# Designing a nanobody against the copper chaperone CopZ

The target was the copper chaperone CopZ from Bacteroidota, possibly a single domain of it: MTTVEIFKTNVCEPRTGQRLIKKLLRHYPEARINFDLEDCDRVLRVEGRLLSSEQIAATLQNEGFECEVLN

The starting nanobody, numbered sequentially rather than by an antibody scheme: QVQLQESGGGLVQAGGSLRLSCAASEHTSNLYGVGWFRQAPGKEREFVAAIDLRDGTTYYADSVKGRFTISRDNAKRTQYLQMSSLKPEDTAVYYCAASLFRQGLSNEEYYAYWGQGTQVTVSS

Folding the sequences together gives this model.
């Protein structure tokens, strides 16, 4: 079953977002992942199977960014 | 990893036409935009055209509107830049690029993957 996880972040720069998407794709190679950097919450959306909110958040947090589940 | 390969560049007389092609080497479910940028000698690289892969919306620099058309062939993972009414000032190295973002398609900072470039030379 495919689920969607939405996160509030403080990712501001496109190059940072690109790097983080590539890291997440190593864990979830079939996922669909995008940032909306113009959104006030700078939302990260991850759509895929067997997602772990904690693993996704840790990926950003290990790079020094905020990441918390929305909803 | 996505690799992009341009083709179709060359020498053409002013008023002529060229079609540039950009092919992606691998399946890429997370690409949301493809575009073209160009760099003339002594100038900064500038935006030319882009297409949103989700809804097909196209974007053009003012300097090429009405003369250039970007399109795509999803089955071949290929995008095209049809250039018509070429002018000497269109002379540049043309780069294709692909974006992981649904926004900012006229801004080169939003592009994660870049081709090596193909030379277009427009003679008078």
């Amino acid at each position: 079953m495919t689920t969607v996880e939405i996160f509030k972040t403080n990712v501001c720069e496109p190059r940072t977002g690109q790097r983080l998407i590539k890291k997440l794709l190593r864990h979830y190679p079939e996922a669909r992942i995008n940032f909306d950097l113009e959104d006030c919450d700078r939302v990260l959306r991850v759509e895929g199977r067997l997602l772990s909110s904690e693993q996704i958040a840790a990926t950003l947090q290990n790079e020094g960014f905020e990441c918390e589940v929305l909803n | 990893q996505v690799q992009l390969q341009e083709s179709g560049g060359g020498l053409v007389q002013a008023g002529g036409s060229l079609r540039l092609s950009c092919a992606a080497s691998e399946h890429t479910s997370n690409l949301y935009g493809v575009g073209w940028f160009r760099q003339a000698p002594g100038k900064e690289r500038e935006f030319v055209a882009a297409i949103d892969l989700r809804d097909g919306t196209t974007y053009y620099a003012d300097s090429v509107k009405g003369r250039f058309t970007i399109s795509r062939d999803n089955a071949k993972r290929t995008q095209y830049l049809q250039m018509s009414s070429l002018k000497p000032e269109d002379t540049a190295v043309y780069y294709c690029a692909a974006s992981l973002f649904r926004q900012g398609l006229s801004n080169e900072e939003y592009y994660a993957y870049w081709g090596q470039g193909t030379q277009v030379t427009v003679s008078s």

All structures and binding effects here are model predictions, and experiments might show something different.

## CDR3 and the target's helical face

The first design made the change Tyr113→Glu in the nanobody's CDR3, where the tyrosine had rested against the target's Lys22. The result was a predicted loss of binding. The glutamate did form a salt bridge with Lys22, but an exposed charge pair may have been worth less than a ring lying along the lysine.

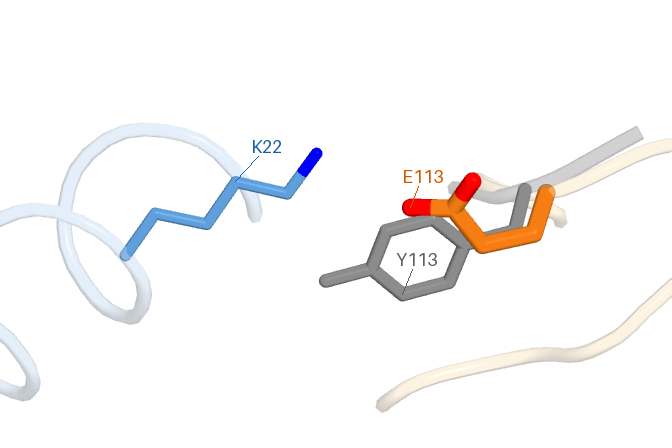
Tyr113→Glu beside Lys22, with the old side chain in gray, the new one in orange and the target's residues in blue. Each close-up shows one of several predicted models, with close polar atoms joined by dashes; the discussion ignores those that don't recur across predictions.

Tyr111→Asp replaced a residue that only grazed the target's Gln18. This was predicted to diminish binding sharply, and no reliable binding arrangement emerged. So faint a contact does not explain the result, though the tyrosine may have supported the loop's shape.

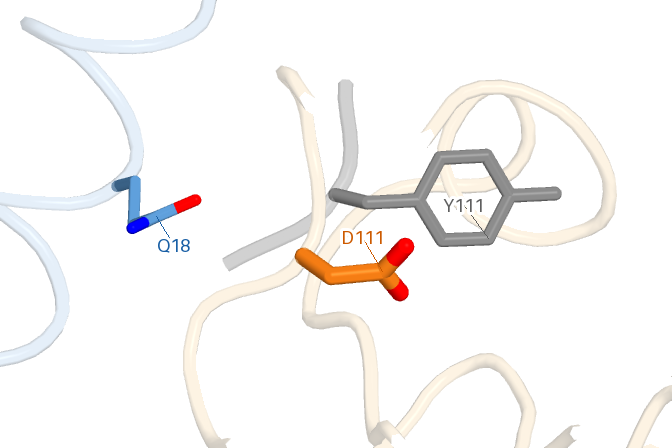
Tyr111→Asp near the target's Gln18.

Next door, Ala112→Asn enlarged a small side chain that sat against the target's Gln18. A large predicted loss followed. The nanobody could not be placed with confidence, perhaps because there was little room for a bigger, polar group.

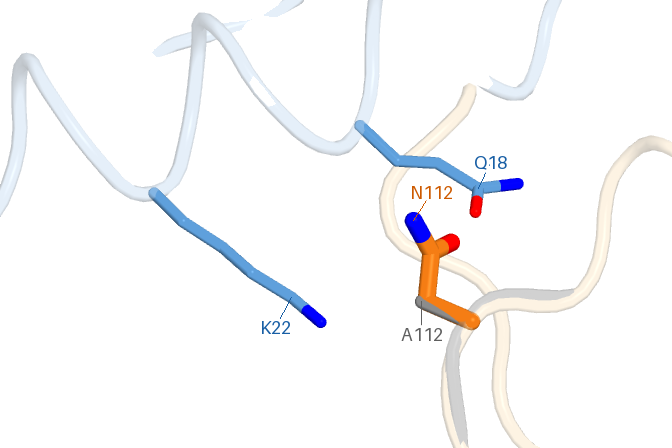
Ala112→Asn, laid onto the parent's pose, with the target's Gln18 and Lys22.

Phe101→Leu exchanged a ring that touched the target's Pro14, Gly17, Gln18 and Leu37. The change was predicted to diminish binding. Leucine kept Pro14 and Gln18 but let go of Gly17 and Leu37, although the nanobody's Ala112 gained a backbone hydrogen bond to Gln18. Hydrophobicity apparently did not suffice without the ring's reach.

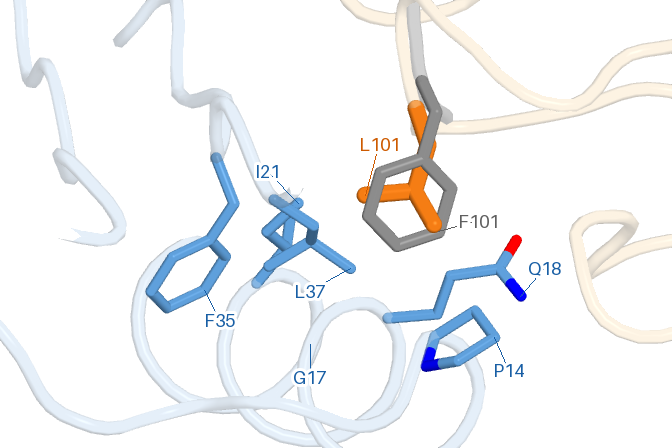
Phe101→Leu among the target's Pro14, Gly17, Gln18 and Leu37.

Leu100→Arg put a charge where leucine had nestled against the target's Gln18 and Ile21. The predicted loss was severe, and the complex had no dependable structure. Arginine probably suited neither the nonpolar Ile21 nor the positive Lys22 nearby.

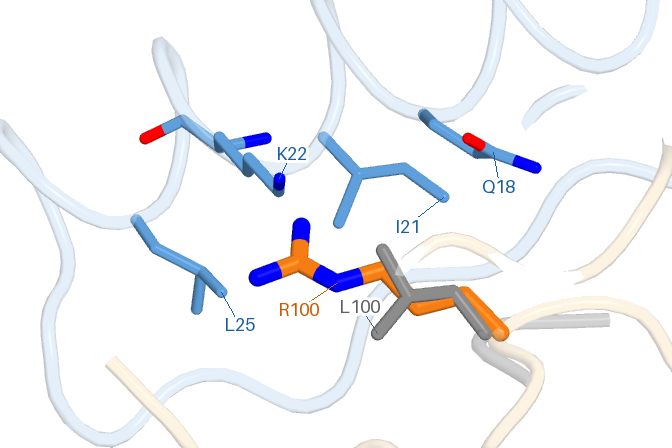
Leu100→Arg, laid onto the parent's pose, with the target's Gln18, Ile21, Lys22 and Leu25.

Phe101→Asp returned to the ring lying between the target's Pro14 and Leu37. It was predicted to diminish binding greatly, leaving the docking uncertain. A short carboxylate would likely cover little of this patch and be costly to strip of water.

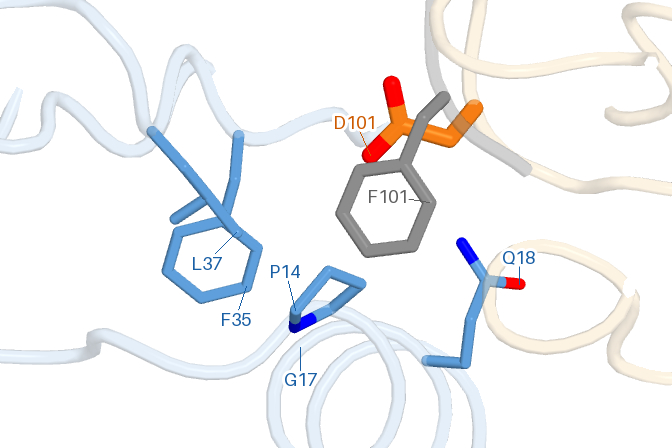
Phe101→Asp with the target's Pro14, Gly17, Gln18 and Leu37.

## CDR3 from strand to helix

Arg102→Ser removed a positive charge that lay close to the target's Arg45. This brought a predicted gain, and the design became the parent sequence. Serine made no lasting contact with the target, so the benefit probably came from relieving repulsion.

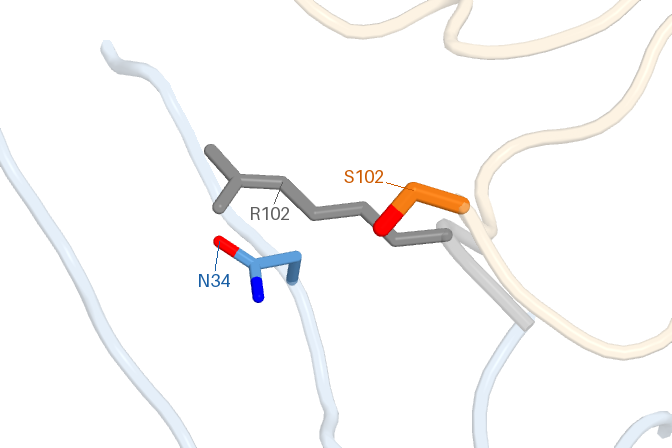
Arg102→Ser near the target's Asn34.

Tyr110→His altered a residue that leaned on the target's Pro14 and hydrogen-bonded to Gln18 through its own backbone. The outcome was a large predicted loss. Histidine still touched Pro14, but the Gln18 bond vanished, as did one from the nanobody's Gln103 to the Leu37 backbone. Ser102 gained bonds to the target's Asn34 and Phe101 reached Ile21, suggesting that the smaller ring let the loop shift.

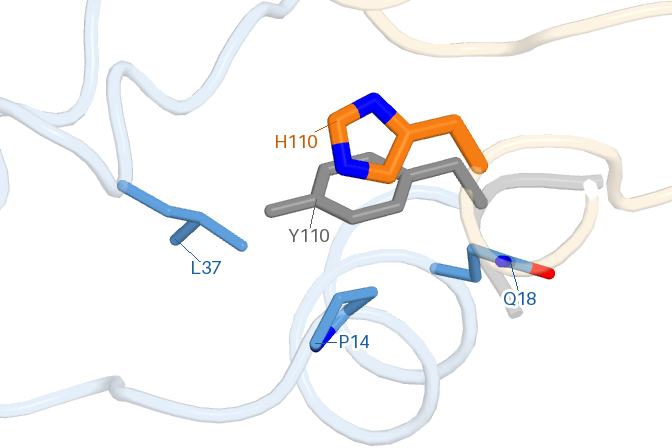
Tyr110→His with the target's Pro14, Gln18 and Leu37.

Leu100→Asp/Phe101→Arg/Ala112→Tyr changed three residues that all touched the target's Gln18. In this parent, Leu100 also met Ile21 and Lys22, while Phe101 covered Pro14, Gly17 and Leu37. Together they were predicted to diminish binding drastically, and no convincing complex formed. Charges on nonpolar surfaces and crowding at 112 were plausible causes that could not be separated.

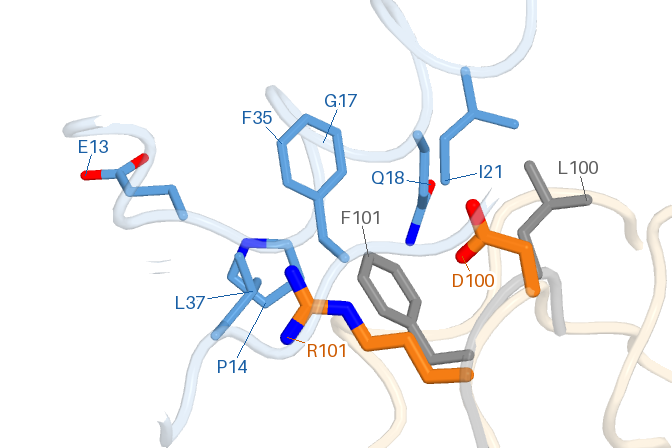
Leu100→Asp/Phe101→Arg, laid onto the parent's pose, with the target's Pro14, Gln18, Ile21 and Leu37.

Phe101→Asn offered a small, neutral amide in place of that same ring. Here the predicted loss was large. Asparagine left the ring's patch to touch the target's Asn34 and hydrogen-bond to the Phe35 backbone. The nanobody's Leu100 traded packing on Gln18 for a backbone bond, while its Glu109 lost a Gln18 bond and met Pro14 and Arg15. The ring had apparently helped hold CDR3 in place.

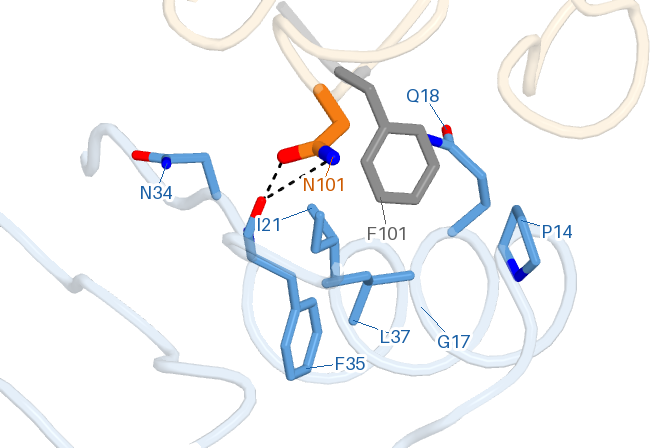
Phe101→Asn with the target's Pro14, Gln18, Asn34, Phe35 and Leu37.

Leu100→Val/Tyr111→His/Tyr113→Ala shrank three side chains. Leu100 had touched the target's Gln18, Ile21 and Lys22, Tyr111 had brushed Gln18, and Tyr113 had lain on Lys22. The combination was predicted to diminish binding substantially. Neither valine nor alanine held on to Lys22, and histidine remained marginal, though the nanobody's Tyr32 picked up the target's Ile33. Uncovering Lys22 may have contributed, but no single change could be blamed.

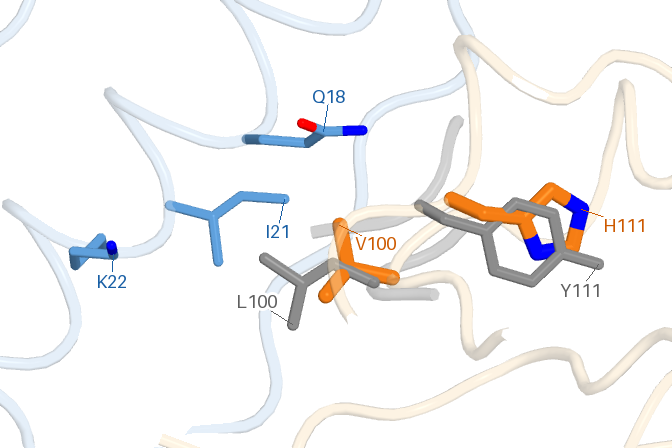
Leu100→Val/Tyr111→His with the target's Gln18, Ile21 and Lys22.

## CDR1 at the strand, and CDR3 alongside

Ser29→Asn/Phe101→Asn/Tyr110→Phe involved both loops. Ser29 in CDR1 had touched the target's Arg32 and hydrogen-bonded to it and to the Ala31 backbone. Phe101 had bridged Pro14 and Leu37, and Tyr110 had contacted Pro14 and Gln18. A heavy predicted loss resulted, with no trustworthy placement. Asn101 had already been costly alone, so this said little about the other changes.

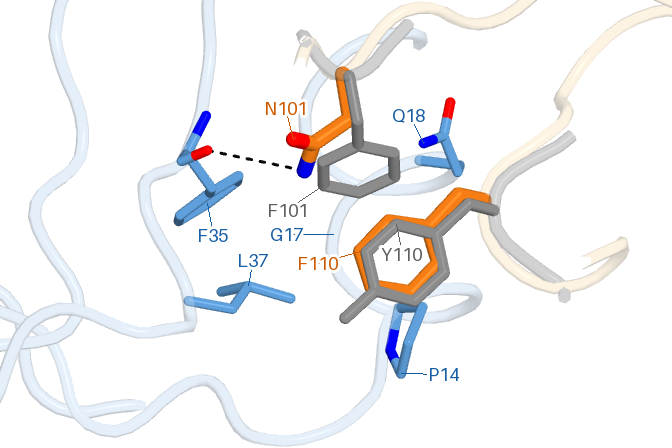
Phe101→Asn/Tyr110→Phe with the target's Pro14, Gly17, Gln18 and Leu37.

Asn30→Tyr replaced a CDR1 residue that touched the target's Leu25 and Arg32 and hydrogen-bonded to the backbones of Ala31 and Ile33. It gave a predicted loss. Only the Leu25 contact survived, probably because a long ring could not reproduce the compact amide's fit against the strand.

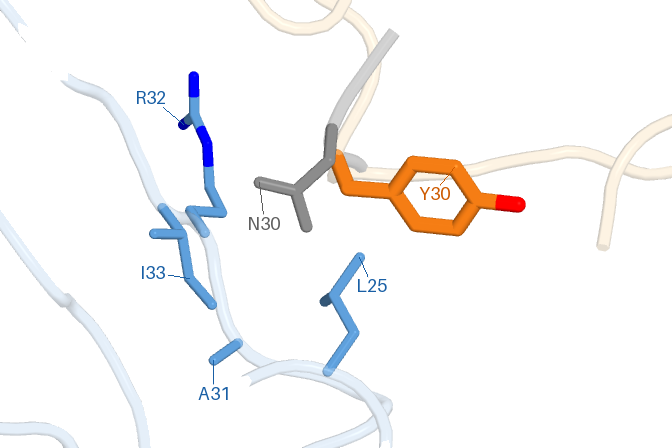
Asn30→Tyr with the target's Leu25, Ala31, Arg32 and Ile33.

Tyr32→Ile swapped out a ring that rested on the target's Asn34. This was predicted to diminish binding markedly. Isoleucine hardly reached Asn34, and the nanobody's Leu100 lost contact with the target's Lys22. The tyrosine may therefore have also helped position CDR3.

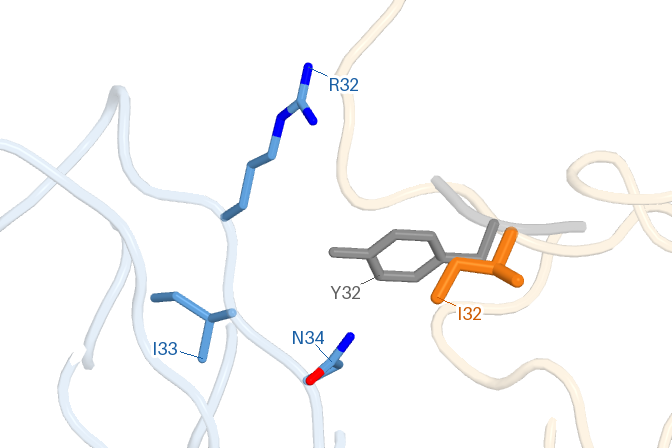
Tyr32→Ile beside the target's Arg32, Ile33 and Asn34.

## Across the helix, strand and adjoining loop

Phe101→Tyr added a hydroxyl to the ring touching the target's Pro14, Gly17, Gln18 and Leu37. The change was predicted to boost binding and joined Ser102 in the parent sequence. Tyrosine kept all that packing except Gly17 and hydrogen-bonded to the backbones of Pro14 and Gln18. The nanobody's Ala112 also gained a backbone bond to Gln18, although its Glu109 now lay near the target's like-charged Glu13. Adding polar bonds while retaining the ring probably explained the gain.

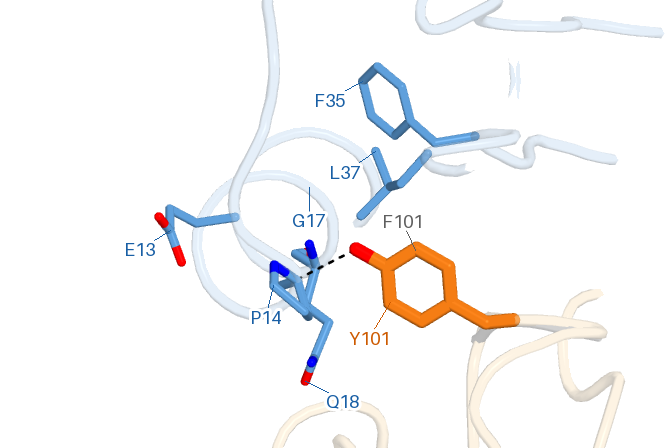
Phe101→Tyr with the target's Glu13, Pro14, Gln18 and Leu37.

Ser29→Ala removed the hydroxyl from a residue whose backbone now hydrogen-bonded to the target's Arg32. Predicted binding was essentially unchanged, and the parent sequence kept serine. Alanine packed against Arg32 instead, and Glu109 was no longer close to the target's Glu13. The hydroxyl seemed dispensable.

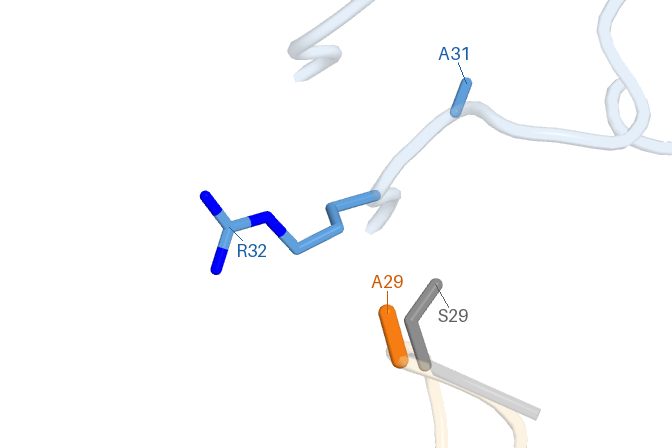
Ser29→Ala beside the target's Ala31 and Arg32.

Tyr32→Gln/Tyr101→Asn/Gln103→Tyr came next. Tyr32 had touched the target's Asn34 and bonded to the Ile33 backbone, while Tyr101 had held Pro14, Gln18 and Leu37. Gln103 had packed against Asp36 and Glu38 and hydrogen-bonded to Asp36 and the Leu37 backbone. The design showed a steep predicted loss and could not be docked reliably. Removing rings at 32 and 101 had each been costly before, which could have masked any effect at 103.

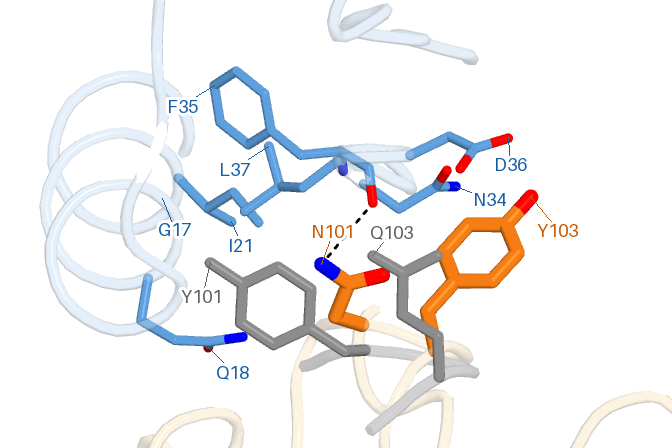
Tyr101→Asn/Gln103→Tyr with the target's Gln18, Asn34, Phe35, Asp36 and Leu37.

Leu100→Phe/Ser102→Trp/Gln103→Tyr introduced three rings. Leu100 had touched the target's Gln18, Ile21 and Lys22, Ser102 had lacked a stable partner, and Gln103 had engaged Asp36 through Glu38. The trio was predicted to boost binding and was kept. Phenylalanine retained leucine's partners, and tryptophan settled on Asn34 and Asp36. Tyr103 gave up the Asp36 hydrogen bond but packed along Asp36, Leu37 and Glu38 and bonded to the Phe35 and Leu37 backbones. The nanobody's Tyr32 lost its Ile33 bond. Broader coverage of the strand and loop probably helped, though the credit belonged to the three changes jointly.

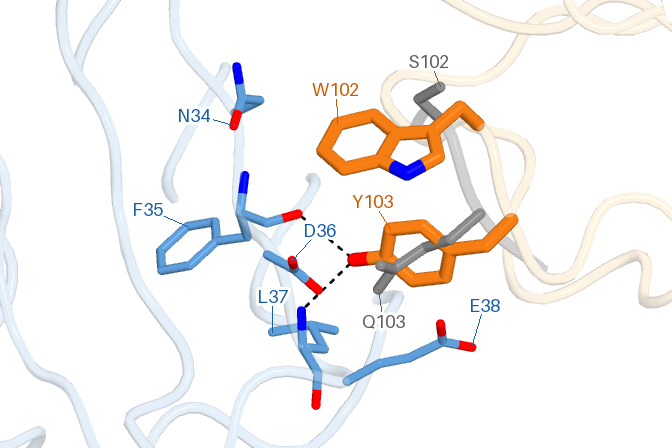
Ser102→Trp/Gln103→Tyr along the target's Asn34, Phe35, Asp36, Leu37 and Glu38.

## What the predictions favor against CopZ

That design was the best overall, with a confidently modelled interface and a large predicted gain over the start. It carried Leu100→Phe/Phe101→Tyr/Arg102→Trp/Gln103→Tyr: QVQLQESGGGLVQAGGSLRLSCAASEHTSNLYGVGWFRQAPGKEREFVAAIDLRDGTTYYADSVKGRFTISRDNAKRTQYLQMSSLKPEDTAVYYCAASFYWYGLSNEEYYAYWGQGTQVTVSS

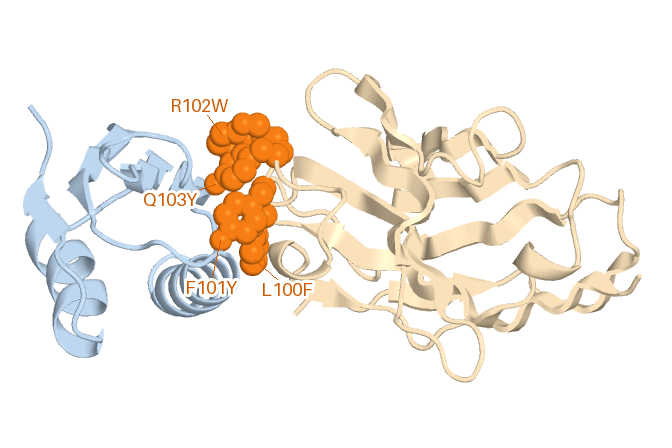
The final complex, with the target in pale blue, the nanobody in pale orange and side chains that differ from the start as orange spheres.

The predictions favored an aromatic stretch of CDR3 spanning the target's helix, strand and adjoining loop. Position 101 was best served by tyrosine, which bridged Pro14 and Leu37 and bonded to the helix backbone. Position 100 suited a sizeable hydrophobic residue against Gln18, Ile21 and Lys22. Trp102 and Tyr103 covered the target from Asn34 to Glu38, although they were favored only as a set with Phe100.

Around this core, the predictions favored keeping the nanobody's Asn30 for its bonds to the target's backbone, a small Ala112 against Gln18, and tyrosines at 32, 110, 111 and 113, even where direct contact was faint. Position 29 accepted serine or alanine.

They argued against arginine at 100 or 102, a smaller or charged side chain at 101, and trading the ring at 113 for a salt bridge. On this target, new polar contacts were favored when aromatic packing came with them.